# Editing a minibinder against a Paenibacillus DUF6916 protein

The target was a DUF6916 domain-containing protein from Paenibacillus.

Target sequence: MRADSFSSFHGALHTGFKVLLEESEAELILIEAKDTGTSPDYEQFSLLFAGPPEPFFPQQIYLFQHPQLGELHLFTVPVGKNPEGFLYEVIFSRPLAAQ

Starting binder: MTVTVPEGYTVDAVDAKPVFELDDVKQYRALVKLTRKSDGFKFTAIGLLGSKDKKFTARVEDDNGQEELVTITDFTIQ

The predicted pose of the binder on its target:
Amino acid sequence: MRADSFSSFHGALHTGFKVLLEESEAELILIEAKDTGTSPDYEQFSLLFAGPPEPFFPQQIYLFQHPQLGELHLFTVPVGKNPEGFLYEVIFSRPLAAQ
Amino acid sequence: MTVTVPEGYTVDAVDAKPVFELDDVKQYRALVKLTRKSDGFKFTAIGLLGSKDKKFTARVEDDNGQEELVTITDFTIQ
């Protein structure tokens, strides 16, 4: 099982991910994992993270660190803002080649 | 709505919805559903697009499951 599978992220719901920038870091909480299309041949899902009001994470790839999932490089897209901070989405769409 | 995608892909659907403002500039969650011509794989890409921007970068995966970034241009918010 790969560390960046839907099942792995679903198991990490409501836990904190440390996200690193060049000179700062923040904790993002995984608040939603939604399967948007899975079959024997492909996997598609969406993750939603809640972050603080500062810093703001511009759209790019960031290093995420998690005690169970290890280190992941995730393309992170800001998709919401509320008084508690920003919301960020990560989408996976990948073929599941014969493994 | 019309967009330009990198060679080797076709566009199945495009959408954009407002999500918040930064410095009084509306930001949109842009969504593009793509088909890769080489193997017909269908995937969804998203990006953040300011109201004045015409392009965004999105993530896809290649046949080996390796990360690939693509730039989608000529995006027009309707």

All structures and binding changes were computed predictions, not laboratory measurements.

## The binder's sheet against target F75, P78 and I91

In round 1, L48Y with L69E was predicted to be highly detrimental, so the starting binder remained the reference. Binder L48 had packed against target P78, and L69 against target I61 and F75. The variant could not be placed reliably, but a charge on that nonpolar patch and a bulkier residue at 48 were both plausible liabilities.

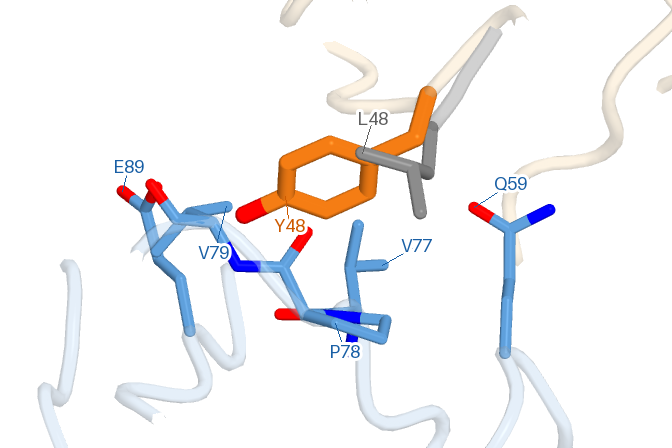
L48Y overlaid on the reference pose, with the old side chain gray, the new one orange, and target residues including Q59 and P78 blue. Dashes in these pictures mark polar contacts in a single prediction; the description keeps to bonds found in a majority of the models.

In round 2, R29L, I46L and E61K sharply decreased predicted affinity. No dependable complex emerged. R29L removed the charge that had paired with target E89, and E61K put a positive charge where the binder had met target R94, suggesting an electrostatic cost.

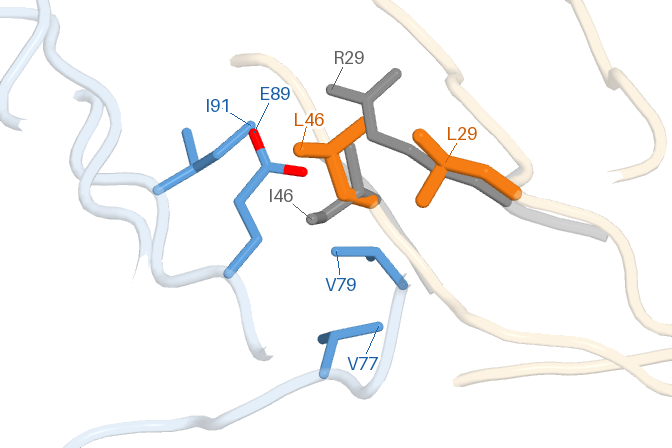
I46L and R29L overlaid on the reference pose near target V77, V79, E89 and I91.

Round 3's F56W, T57I and R59A variant was expected to bind more weakly than the reference. Binder I57 and A59 rested on target F75, while W56 only grazed target Q59. Binder F43 lost target S93, and E61 approached both target R2 and the like-charged D4. No single cause stood out.

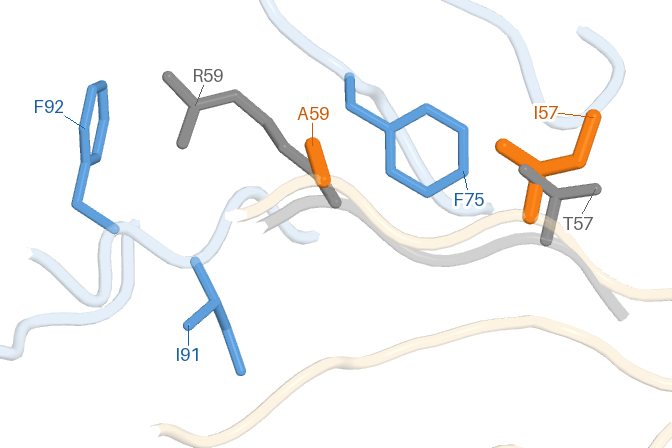
T57I and R59A with target F75, I91 and F92.

As a result of E7D, I46E and R59A in round 4, predicted affinity fell steeply, and the pose became uncertain. Binder I46 had lain against target V77, E89 and I91. A glutamate there probably suited neither the hydrophobic neighbours nor the acidic one.

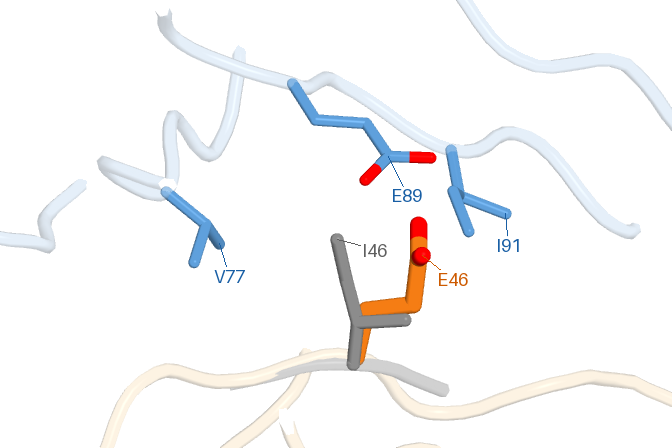
I46E overlaid on the reference pose beside target V77, E89 and I91.

Round 5's T44I, R59A and E67L variant showed improved predicted binding and became the reference. Binder I44 traded threonine's hydrogen bond to target Q44 for packing against Q44 and I91, keeping its backbone bond to target S93. Binder L67 settled onto target I61, L74 and F75, where glutamate had made only glancing contact. This added nonpolar packing plausibly outweighed contacts lost at target F86 and S93, though no edit was isolated.

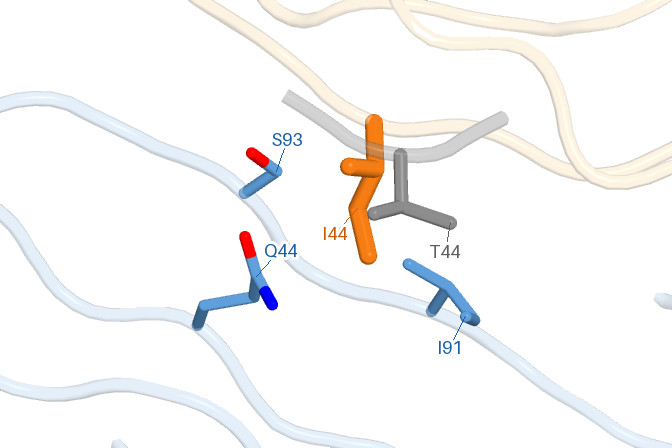
T44I with target Q44, I91 and S93.

## The binder's third strand

Round 6 assessed L48P and E61D; the modelled binder fell far short of the reference. Proline, which lacks an amide hydrogen and fits strands poorly, lost the backbone bond to target Q59. The shorter D61 lost the salt bridge to target R94, and packing by binder L67 and L69 thinned. Either edit could have been responsible.

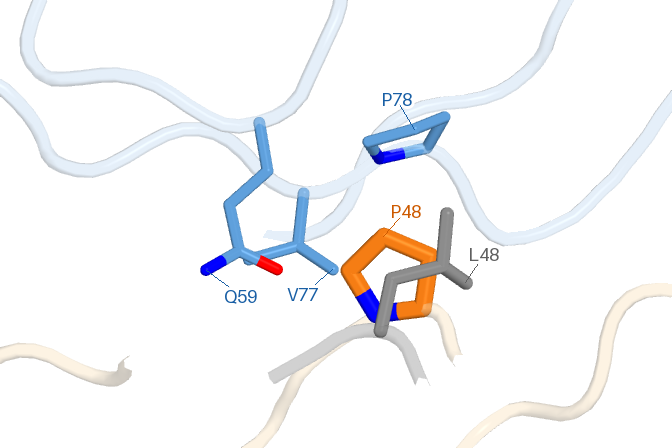
L48P with target Q59, V77 and P78.

Applied in round 7, F41Y and I46V were predicted to be detrimental. Binder Y41 kept target P95 but lost Y42 and R94. The smaller V46 reached target I91 but no longer V77 or E89, perhaps leaving that site underfilled.

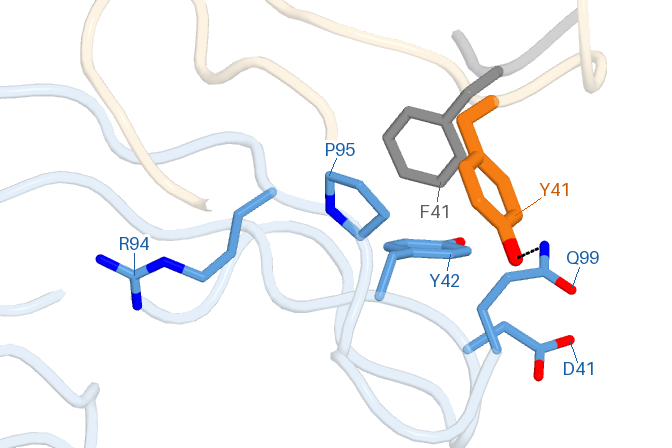
F41Y with target Y42, R94 and P95.

In round 8, F41R and I46L increased predicted affinity, and both were carried into the reference. Binder L46 preserved contact with target V77, E89 and I91, whereas R41 retained only target P95. Binder F20 regained target F86, I44 swapped its backbone bond to target S93 for packing, and L67 and L69 lost some contact. These mixed changes did not clearly explain the gain.

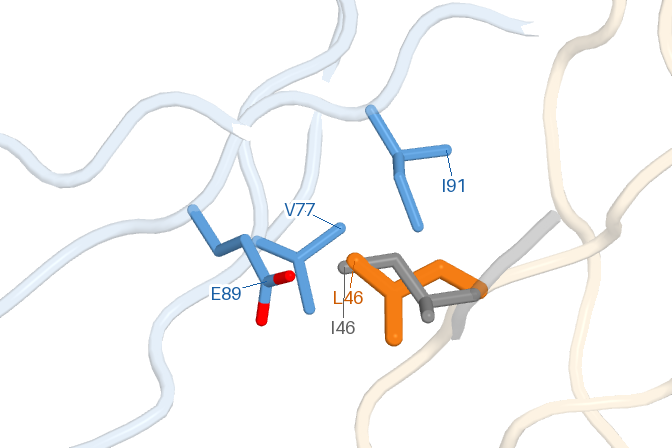
I46L with target V77, E89 and I91.

Round 9's I44V and L46F variant was expected to bind much more weakly than the reference. Binder V44 lost target Q44, while F46 kept leucine's partners and added target V90. The valine may have been too short, or the rigid ring too bulky.

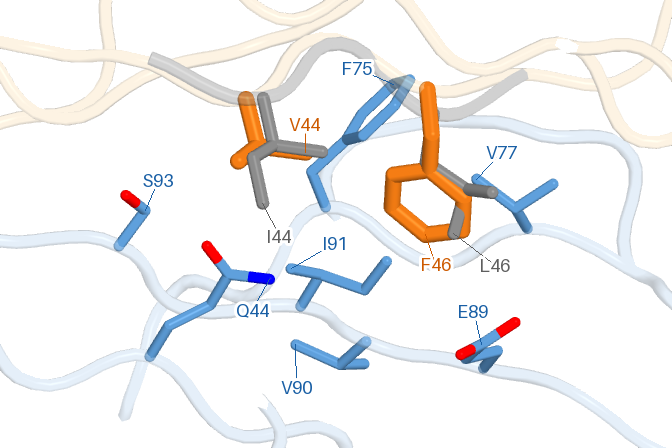
L46F and I44V with target Q44, V77, E89, V90 and I91.

## Around target P95, R94 and I61

With A13S, V25E and D63P in round 10, computed affinity dropped sharply. None of these binder positions had touched the target consistently, and afterwards only P63 brushed target P95. The contacts offered no explanation; an effect on the binder's own fold was possible.

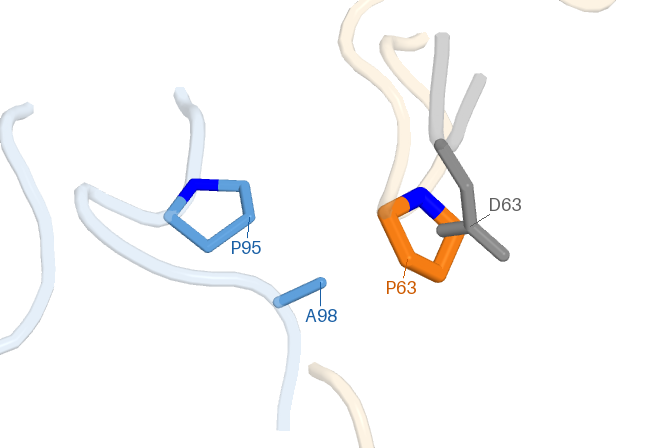
D63P with target P95 and A98.

Round 11's A58Y and L67F variant showed reduced predicted binding. Binder F67 extended from target I61 onto L74, F75 and F92, but Y58 only skimmed target F75, where alanine had packed. Binder E61 also lost its salt bridge to target R2, and I44 its packing on target S93. The larger rings may have shifted the fit.

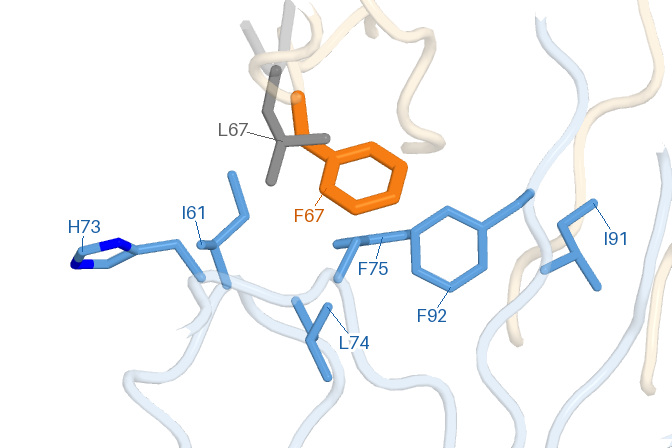
L67F with target I61, L74, F75 and F92.

Round 12 assessed G47Y, T57L and E61Q; the binder was predicted to underperform the reference badly. No trustworthy pose was obtained. Neutral glutamine could not replace binder E61's salt bridges to target R2 and R94, and tyrosine may have lacked room where glycine had bordered target Q59 and V77.

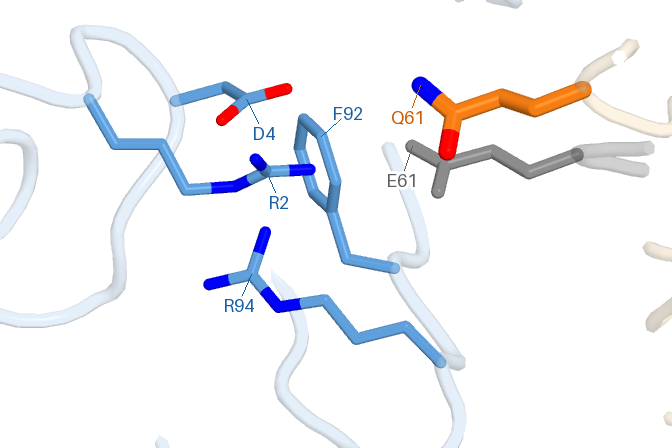
E61Q overlaid on the reference pose near target R2, D4 and R94.

## The target's Q59 and R94 flanks

In round 13, L46V, G47E and L67D were predicted to be strongly detrimental. Binder E47 gained a hydrogen bond to target Q59, but V46 again lost target V77 and E89, and D67 left target I61. The new polar contact apparently could not offset the lost packing.

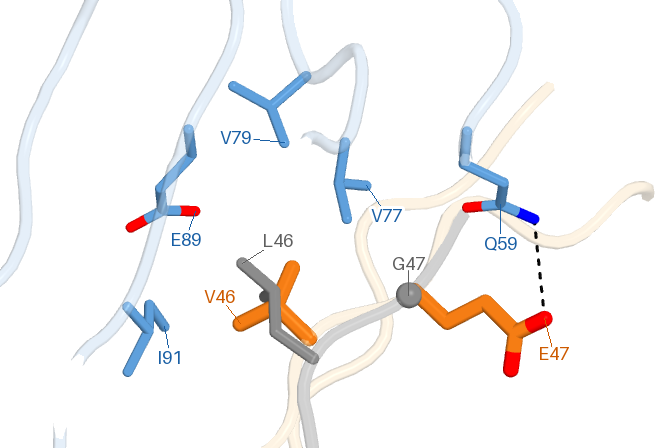
L46V and G47E with target Q59, V77, E89 and I91.

In round 14, E21F, L48F and A59S greatly decreased modelled affinity. Binder F48 kept leucine's contacts and added target F56, S59 stayed on target F75, and F21 lost a faint contact with target K81. Little in these contacts accounted for the drop, although a hydroxyl against target F75 could have been costly.

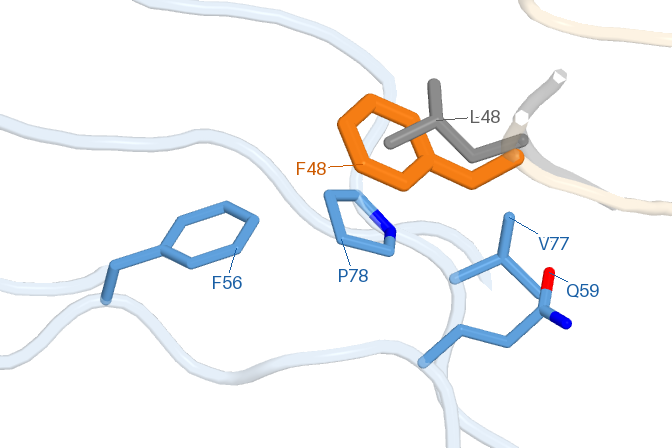
L48F with target F56, Q59 and P78.

Round 15's E61L and L67Q variant was expected to bind far more weakly than the reference. Binder Q67 still lay against target I61 and hydrogen-bonded to the backbone of target H73. Binder L61 packed against target F92 and R94 but gave up the salt bridges to R2 and R94, which seemed the likelier cost.

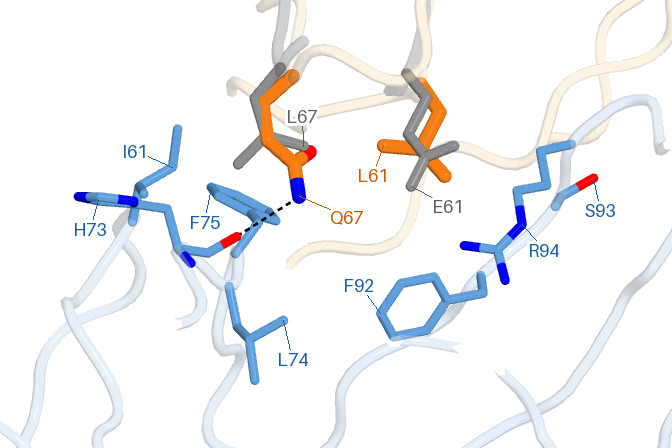
E61L and L67Q with target I61, H73, F92 and R94.

As a result of L48W, T57W and L69V in round 16, predicted affinity decreased steeply. Binder W48 added target F56 and P58, and W57 spread over target Q59, Q60 and F75, while V69 lost a marginal contact with target I61. As with earlier aromatic edits, broader contact did not help, possibly because the rings kept the surfaces from seating well.

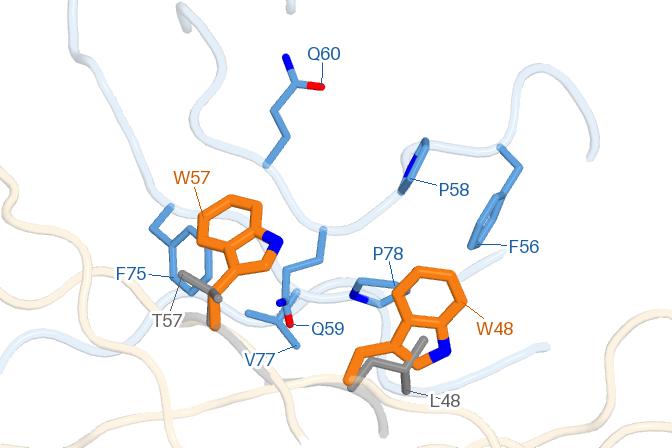
L48W and T57W with target F56, P58, Q59, Q60 and F75.

Round 17's R41L and E61D variant showed greatly reduced predicted binding. Binder L41 still met target P95, but D61 scarcely reached target R94 and formed no salt bridges. Echoing round 6, this suggested that position 61 needed length as well as charge.

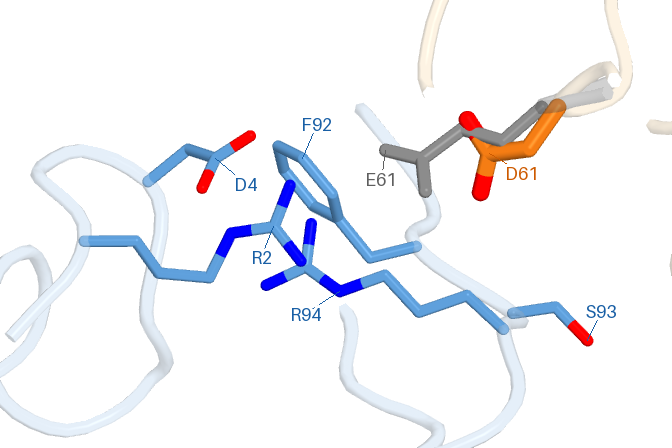
E61D with target R2, D4 and R94.

## What the interface favored

The best design came from round 8 and carried F41R, T44I, I46L, R59A and E67L. It was predicted to bind far better than the start, with a confidently modelled interface.

Final binder: MTVTVPEGYTVDAVDAKPVFELDDVKQYRALVKLTRKSDGRKFIALGLLGSKDKKFTAAVEDDNGQLELVTITDFTIQ

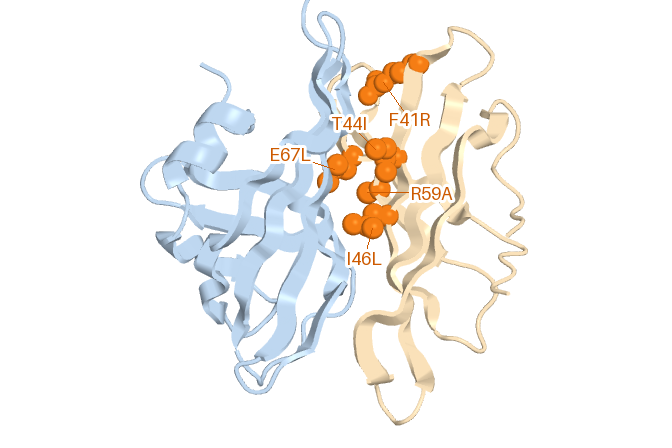
The final complex, with the target pale blue, the binder pale orange and side chains that differ from the start as orange spheres.

The predictions favored medium-sized aliphatic residues across the binder's sheet: isoleucine at 44 against target Q44 and I91, leucine at 46 against target V77, E89 and I91, and leucine at 67 against target I61. Leucine at 48 combined packing on target P78 with a backbone bond to target Q59. Alanines at 58 and 59 sufficed opposite target F75, and arginine at 41 was accommodated beside target P95. Binder V19, F20 and L22, never edited, covered target P78 through K81, F86 and F56.

Around that core, the predictions favored keeping charge pairs: binder R29 with target E89, and glutamate at binder 61 with target R2 and R94. They disfavored designs with new aromatic rings in the sheet, acids at 46, 67 or 69, valine at 44 or 46, proline at 48 or 63, or any tested replacement of E61. Because every round combined edits, these preferences were inferred from groups of changes.